# Design review: a minibinder against a SEL1-like repeat protein

The target was a SEL1-like repeat protein from Comamonadaceae.

Target sequence: MSPVQAQNLPHPRTLLGAARMTLEQLEGTQGQHLKAYAACRLGYHVEARDLWERLAFDDDADALFELGRMAELGLGEPCDARRACTLYQRAAQLGHNAAKSRLS

Starting binder sequence: SEEEEKEEKEEKVQKKMAKMLKEFLKKFKKGISKEEGEEMKDEFGDYMYKNDEILENLEDALYVYEIYEGGVKLL

This is the structural model for those sequences.
């Protein structure tokens, strides 16, 4: 693929490239969630955490759950089971079923 | 060659997976039911695992599947 024509191609060269392009078209809270999932999977854990922390500030239960998983697994931060438990408890209080399962 | 045939088939599979994701996100943006979202997720998952031997980067497909899971959770 020549450099001149690469900018005009209708589809991405990789599945991840296609996902990233499509996710950039999303707006709002749901779009931010999908962007955070993509960032986290690609290893951009600081970016994913920043996105989810903004959502968690507004009591987004799914964001709290994902932050709990990051703390538990040490993604972009040291493993911290206490922090993970606190985040899961907050998500569970907001009705998050998977967070409730993690606490039992 | 056999390698070229495998690459062409993989490209077709990836192209279809990208189209499936694009359609899912289009409907997700418009607000589909959780049940319809689950059906689209399952369809993608079935297609991904049916073609897992062809996909050199199965991890990329698993990543996209997690986007579906995230989307369904939000519906």
């Amino acid at each position: 693929m020549s450099p001149v024509q690469a900018q005009n191609l209708p589809h991405p060269r990789t599945l991840l490239g296609a996902a990233r392009m499509t996710l950039e078209q999303l707006e709002g809270t749901q779009g931010q969630h999908l962007k955070a999932y993509a960032a986290c999977r690609l290893g951009y854990h600081v970016e994913a955490r920043d996105l989810w922390e903004r959502l968690a500030f507004d009591d987004d239960a799914d964001a709290l759950f994902e932050l709990g998983r990051m703390a538990e697994l040490g993604l972009g931060e040291p493993c911290d089971a206490r922090r993970a438990c606190t985040l899961y408890q907050r998500a569970a209080q907001l009705g998050h079923n998977a967070a409730k399962s993690r606490l039992s | 060659s056999e390698e070229e045939e495998k690459e062409e088939k993989e490209e077709k599979v990836q192209k279809k997976m990208a189209k499936m994701l694009k359609e899912f996100l289009k409907k997700f943006k418009k607000g589909i039911s959780k049940e319809e979202g689950e059906e689209m997720k399952d369809e993608f998952g079935d297609y991904m695992y049916k073609n897992d031997e062809i996909l050199e980067n199965l991890e990329d497909a698993l990543y996209v599947y997690e986007i579906y899971e995230g989307g369904v959770k939000l519906l």

All structures and binding effects described here were computed rather than measured, and they may be mistaken.

## 1. K29L/D60M

In the starting binder, Lys29 on helix 1 grazed target Leu26, and Asp60 on helix 3 rested against target Leu16. Put simply, K29L/D60M was predicted to make the binder stick less tightly. The candidate had no reliable bound pose, so the cost could not be assigned to either replacement. The starting sequence remained the best design so far.

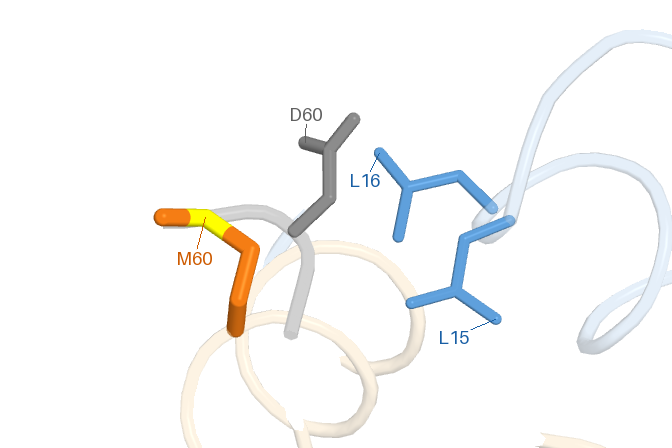
D60M overlaid on the earlier pose near target Leu15 and Leu16, with the old side chain gray, the new one orange and target residues blue. Here and below, any dashes link polar atoms that lie close in one sampled model; the text counts only contacts that most of the models share.

## 2. D60L

This candidate changed only binder Asp60, the neighbor of target Leu16. The D60L variant was predicted to engage the target less strongly than the best design so far, and was dropped. Its placement was uncertain, but the result suggested that a nearby target leucine was not reason enough to make this position hydrophobic.

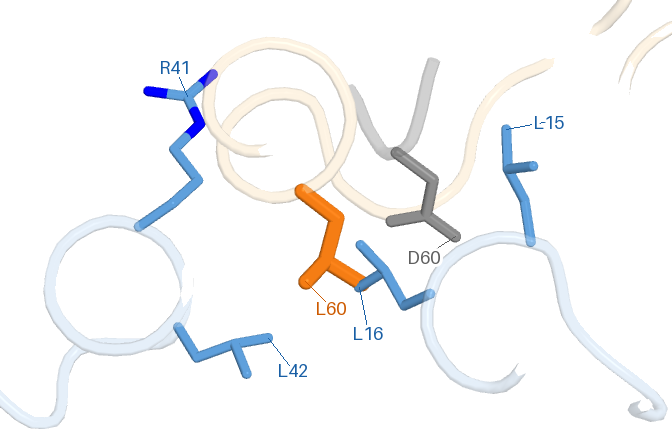
D60L overlaid on the earlier pose, with target Leu15, Leu16, Arg41 and Leu42.

## 3. M17V

Binder Met17, on helix 1, lay against target Leu15. The predicted affinity with M17V trailed that of the best design so far, and methionine stayed. No dependable pose emerged. Valine is shorter and less suited to a helix, so it may have lost reach or weakened the local fold.

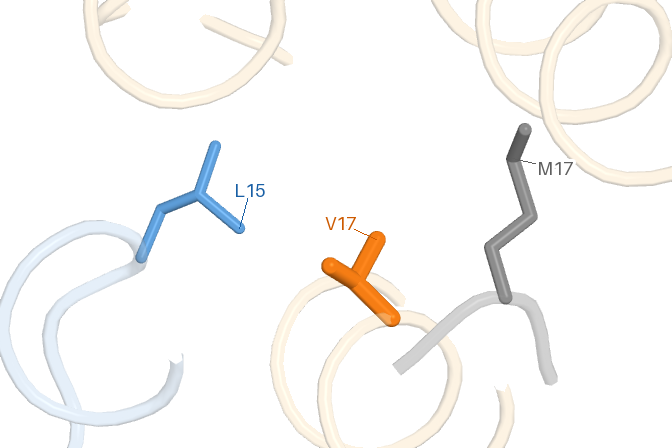
M17V beside target Leu15.

## 4. G70R/L74T

On binder helix 3, Gly70 had only marginal contact with target Leu34 and Tyr37, while Leu74 leaned on target Gln30 and His33. G70R/L74T was computed to be unfavorable for binding and was set aside. The complex was too uncertain to show whether the long, charged arginine or the smaller, more polar threonine was responsible.

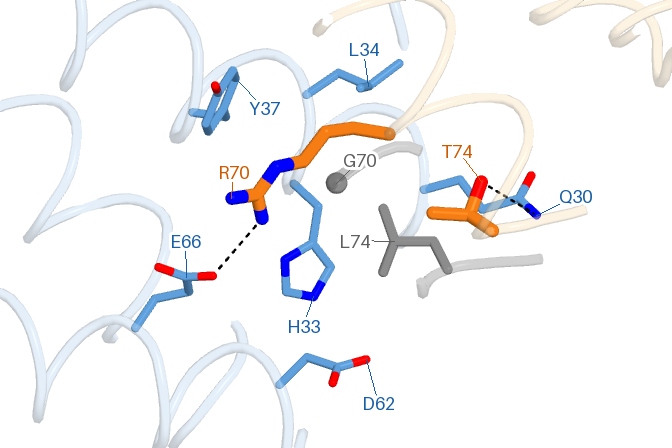
G70R/L74T with target Gln30, His33, Leu34 and Tyr37.

## 5. L25I

Binder Leu25, on helix 1, sat against target Thr22 and Leu23. In short, L25I was expected to loosen the binder's hold, and it was not kept. The candidate could not be placed reliably. Since isoleucine matches leucine in size and is similarly hydrophobic, its branching closer to the backbone was a plausible cause.

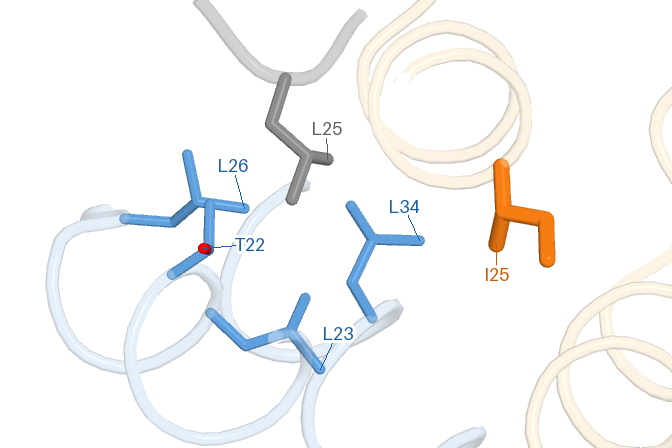
L25I overlaid on the earlier pose, with target Thr22, Leu23, Leu26 and Leu34.

## 6. D60H/K73M

Binder Asp60 contacted target Leu16, and binder Lys73, on helix 3, just brushed the target's Tyr37, Phe65 and Glu66. The D60H/K73M variant was modelled as engaging the target more weakly than the best design so far, and was discarded. Its contacts were unresolved. Either the bulky ring at position 60 or a lost attraction between the lysine and target Glu66 could have contributed.

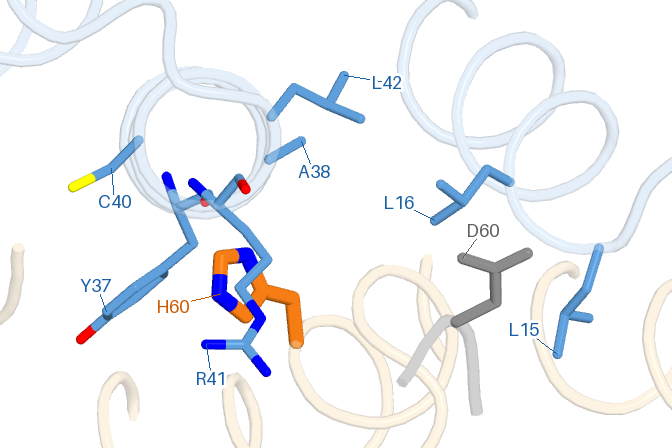
D60H overlaid on the earlier pose, with target residues including Leu15, Leu16, Arg41 and Leu42.

## 7. V64L/L74A

Binder Val64, on helix 3, met target Leu15, and binder Leu74 met target Gln30 and His33. The computed affinity with V64L/L74A fell short of that of the best design so far, so neither replacement was retained. With no trustworthy pose, crowding at position 64 and lost surface at position 74 both remained possible explanations.

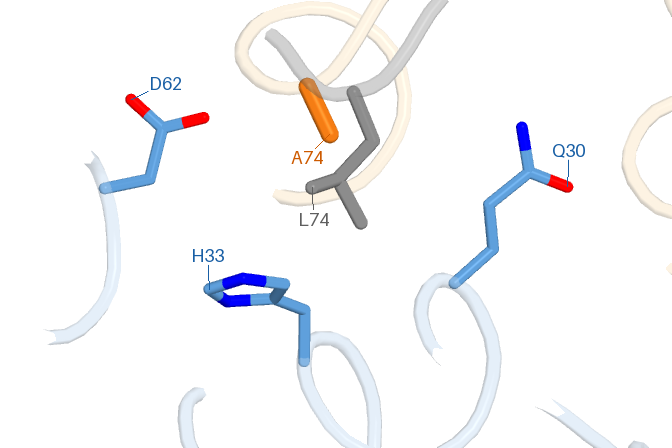
L74A with target Gln30, His33 and Asp62.

## 8. D60A/E66D

Both replacements shortened acidic residues on binder helix 3: Asp60, beside target Leu16, and Glu66, which formed a salt bridge with target Arg41. The predicted effect of D60A/E66D on binding was unfavorable, and the pair was dropped. Aspartate preserved one charge while alanine removed the other, but the unsettled pose left the fate of the salt bridge unknown.

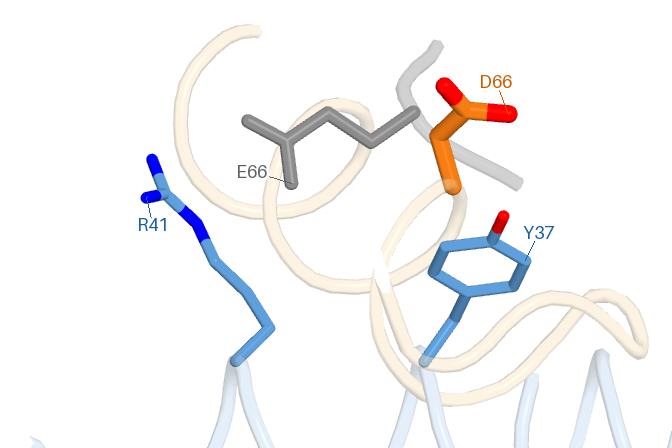
E66D overlaid on the earlier pose, with target Tyr37 and Arg41.

## 9. I67R

Binder Ile67, on helix 3, nestled against target Leu23 and Leu34. Put simply, I67R made the binder stick less tightly in the prediction, and isoleucine stayed. No convincing complex formed. The likely difficulty was the cost of burying a long, charged side chain against two leucines.

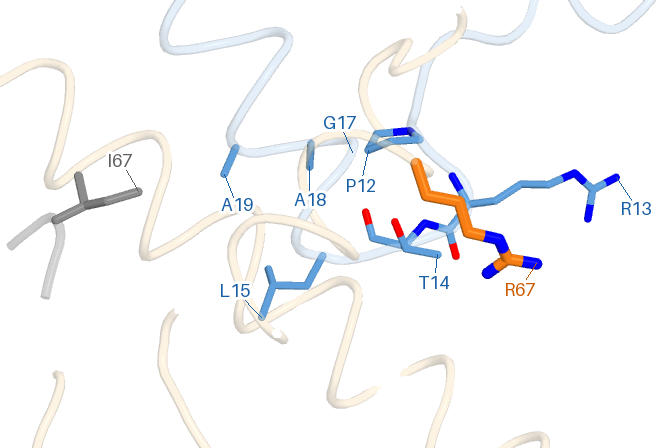
I67R overlaid on the earlier pose, with target residues including Pro12, Arg13, Leu15 and Ala19.

## 10. M17F/L74I

Binder Met17 touched target Leu15, while binder Leu74 touched target Gln30 and His33. The M17F/L74I variant was predicted to engage the target less strongly than the best design so far, and was not carried forward. Its binding geometry was unclear. Both positions stayed hydrophobic, which suggested that shape mattered at one or both.

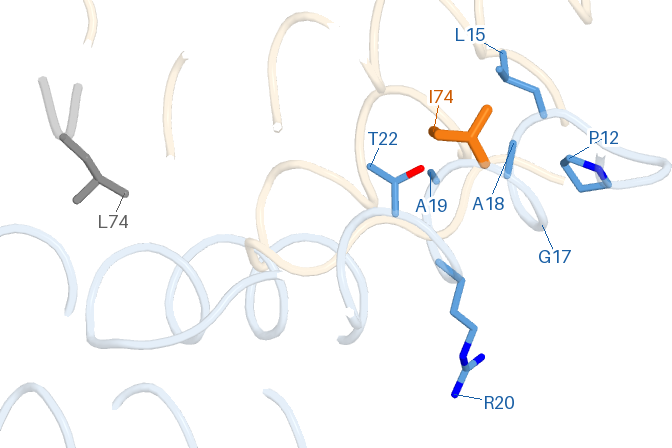
L74I overlaid on the earlier pose, with target residues including Leu15, Ala19, Arg20 and Thr22.

## 11. D60L/K73S

This candidate replaced binder Asp60, next to target Leu16, and binder Lys73, at the fringe of the target's Tyr37, Phe65 and Glu66. The expected affinity with D60L/K73S trailed that of the best design so far, which stood. There was no reliable pose to interpret. D60L had already fared worse alone, and adding serine at position 73 did not rescue it.

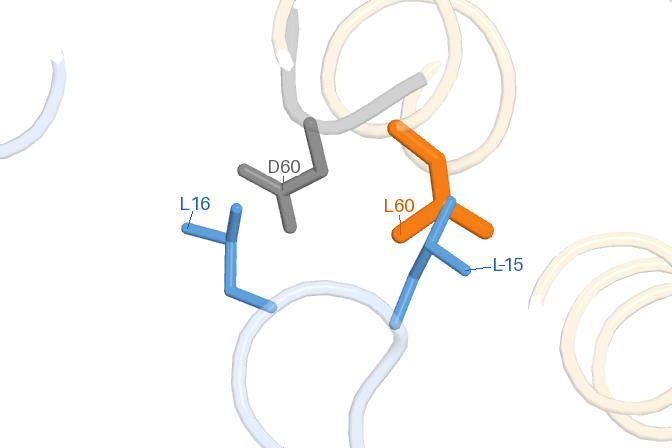
D60L overlaid on the earlier pose, with target Leu15 and Leu16.

## 12. D60V/I67V

Valine replaced both binder Asp60, which contacted target Leu16, and binder Ile67, which contacted target Leu23 and Leu34. D60V/I67V was unfavorable for predicted binding and was set aside. New contacts could not be established. Trimming Ile67 may have left a gap, although that effect could not be separated from the loss of the aspartate.

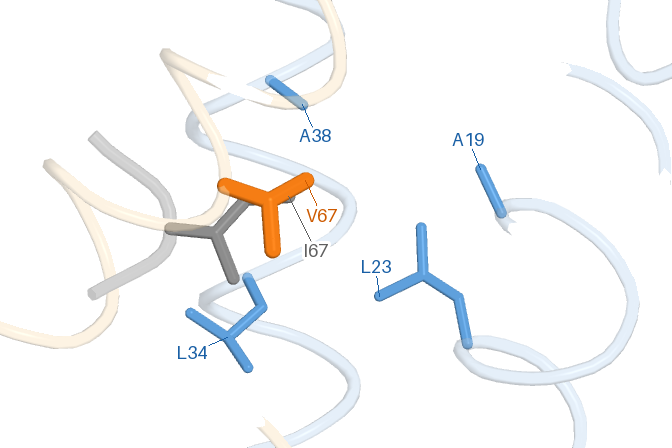
I67V with target Ala19, Leu23, Leu34 and Ala38.

## 13. K29Q

Binder Lys29 made only glancing contact with target Leu26. Put simply, K29Q was predicted to make the binder stick far more tightly, and this candidate became the best design so far.

Gln29 settled against target Leu26 and Glu27 and formed a hydrogen bond to the backbone of Glu27. Elsewhere, binder Leu25 reached target Leu26, binder Asp60 reached target Leu15, and binder Leu74 gained a backbone hydrogen bond to target Gln30. The neutral amide probably had a suitable length and geometry to fasten this target loop, helping both helices seat. K29Q was carried forward.

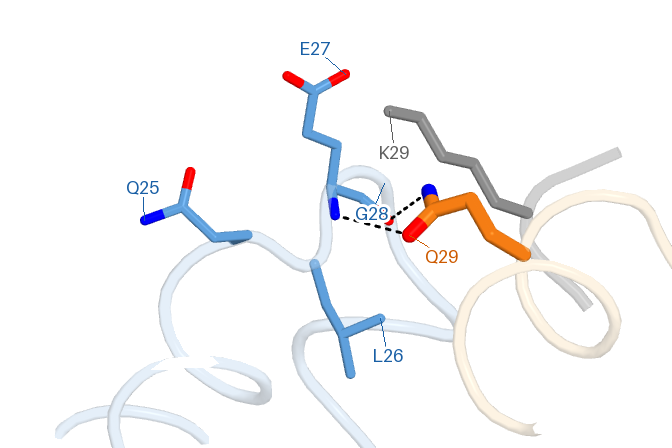
K29Q with target Gln25, Leu26, Glu27 and Gly28.

## 14. M17Q/Q29E

Binder Met17 lay against target Leu15, and the new Gln29 held target Leu26 and Glu27. The M17Q/Q29E variant was predicted to engage the target far less strongly than the best design so far, and was rejected. No credible pose emerged. A charged glutamate cannot donate glutamine's hydrogen bond and might repel target Glu27, but making position 17 polar could also have been costly.

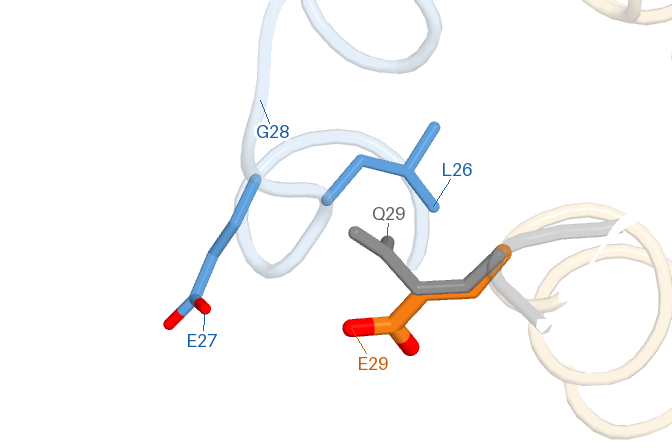
Q29E overlaid on the earlier pose, with target Leu26, Glu27 and Gly28.

## 15. M17N/L25I

On binder helix 1, Met17 covered target Leu15, and Leu25 now spanned target Thr22, Leu23 and Leu26. The modelled affinity with M17N/L25I lagged far behind that of the best design so far, and both were dropped. The binder's position was uncertain. L25I had already lost on its own, and a short, polar asparagine beside target Leu15 may have added to the harm.

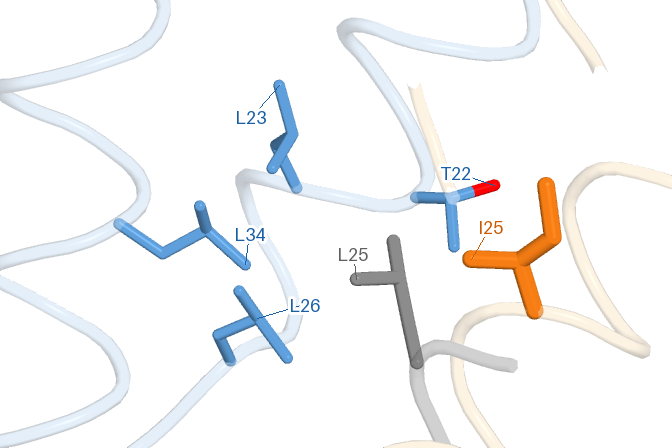
L25I overlaid on the earlier pose, near target Thr22, Leu23, Leu26 and Leu34.

## 16. V64F/E66V

Binder Val64 contacted target Leu15, while binder Glu66 lay along target Arg41 and paired with its charge. V64F/E66V was computed to be strongly unfavorable for binding and was not kept. The complex was poorly defined. Valine cannot form a salt bridge and phenylalanine may have been too large, but neither replacement was tested alone.

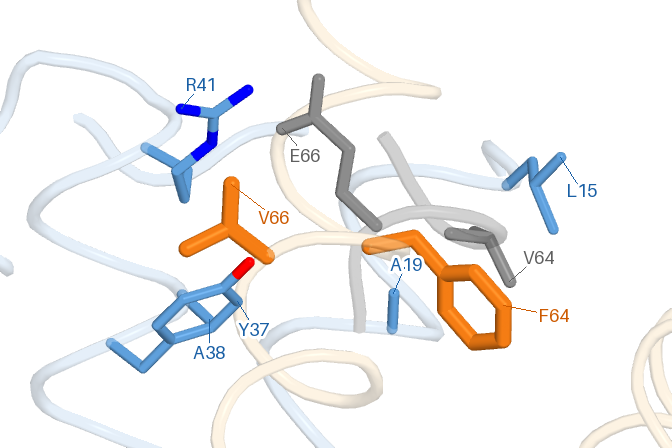
V64F/E66V overlaid on the earlier pose, with target Leu15, Ala19, Tyr37, Ala38 and Arg41.

## 17. F28P/I67R

Binder Phe28, on helix 1, rested on target Gln30 and Leu34, and binder Ile67 on target Leu23 and Leu34. In short, F28P/I67R was expected to weaken the binder's hold greatly, and it was discarded. No dependable pose was found. Proline removed the aromatic ring and probably disturbed the helix, while I67R had already been unfavorable alone.

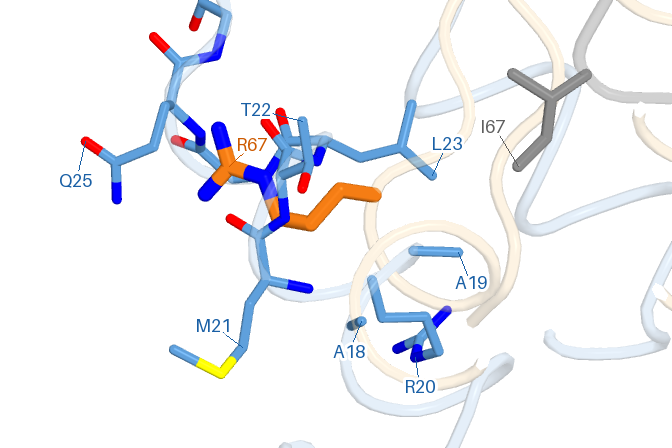
I67R overlaid on the earlier pose, with target residues including Ala19, Thr22, Leu23 and Leu26.

## 18. D60V

Binder Asp60 now touched both Leu15 and Leu16 of the target. The predicted affinity with D60V fell far below that of the best design so far, so aspartate stayed. The candidate could not be positioned with confidence, and the earlier contacts did not explain why an acid was preferred beside two leucines.

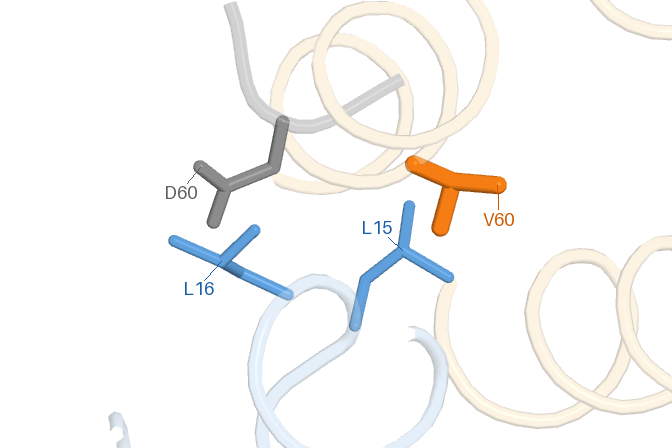
D60V overlaid on the earlier pose, with target Leu15 and Leu16.

## 19. E66D/G70Q

Binder Glu66 lay against target Arg41 and formed a salt bridge with it, while binder Gly70 scarcely reached target Leu34 and Tyr37. E66D/G70Q was favorable for predicted binding, and the candidate became the best design so far.

Asp66 kept the salt bridge but gave up the packing against target Arg41. Gln70 made close contact with target Leu34 and Tyr37. Binder Tyr63 also gained contact with target Arg41 and a hydrogen bond to the backbone of target Ala38. Glutamine plausibly filled space that glycine had left empty, and the shorter acid may have made room for Tyr63, but the gain could be credited only to the pair.

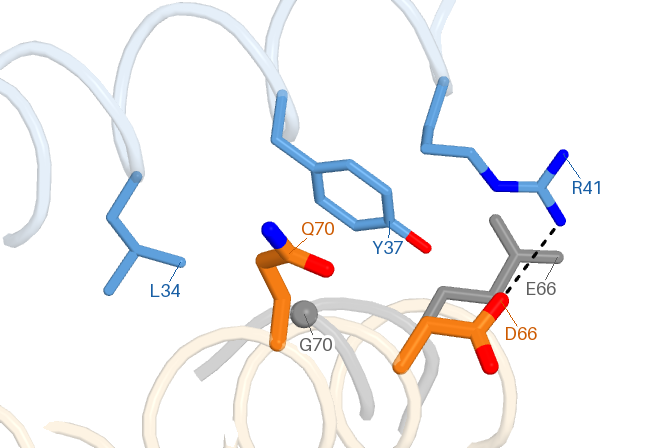
E66D/G70Q with target Leu34, Tyr37 and Arg41.

## The resulting design

The best design overall carried K29Q/E66D/G70Q. It was predicted to bind far better than the starting binder, and its interface was modelled with confidence.

Final binder sequence: SEEEEKEEKEEKVQKKMAKMLKEFLKKFQKGISKEEGEEMKDEFGDYMYKNDEILENLEDALYVYDIYEQGVKLL

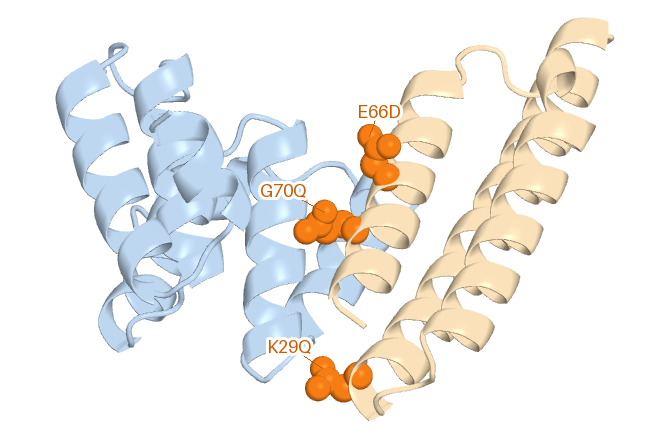
The whole final complex, with the target pale blue, the binder pale orange and the side chains that differ from the start as orange spheres.

## What this target wants from a binder

The predictions favored a largely hydrophobic face on binder helices 1 and 3, supported by a few polar contacts. On helix 1, Met17 met target Leu15, Leu21 met target Ala19, and Lys22 met target Thr22. Binder Leu25 and Phe28 together covered target Thr22, Leu23, Leu26, Gln30 and Leu34. The clearest gain came from glutamine at binder position 29, a neutral side chain able to hydrogen bond to the target's loop backbone at Glu27.

On helix 3, the favored design kept compact hydrophobic residues: Val64 against target Leu15, Ile67 against target Leu23, Leu34 and Ala38, and Leu74 against target His33 and Leu34. Binder Tyr63 supplied a broad aromatic contact across target Leu16, Ala38, Arg41 and Leu42. An acid at binder position 66 paired with target Arg41, with aspartate favored in combination with Gln70. Binder Asp60 was best left alone, since every candidate that replaced it fared worse, for reasons the contacts did not reveal.

Single replacements argued against leucine or valine at binder position 60, valine at 17, isoleucine at 25 and arginine at 67. Replacements at 28, 64, 73 and 74 lost only in pairs, so the case for keeping those residues was weaker. A losing pair did not rule out each of its members, as E66D appeared in both a rejected candidate and the final design. Overall, the predictions favored preserving the existing hydrophobic shapes and adding neutral polar side chains at positions 29 and 70, where the starting binder had hardly reached the target.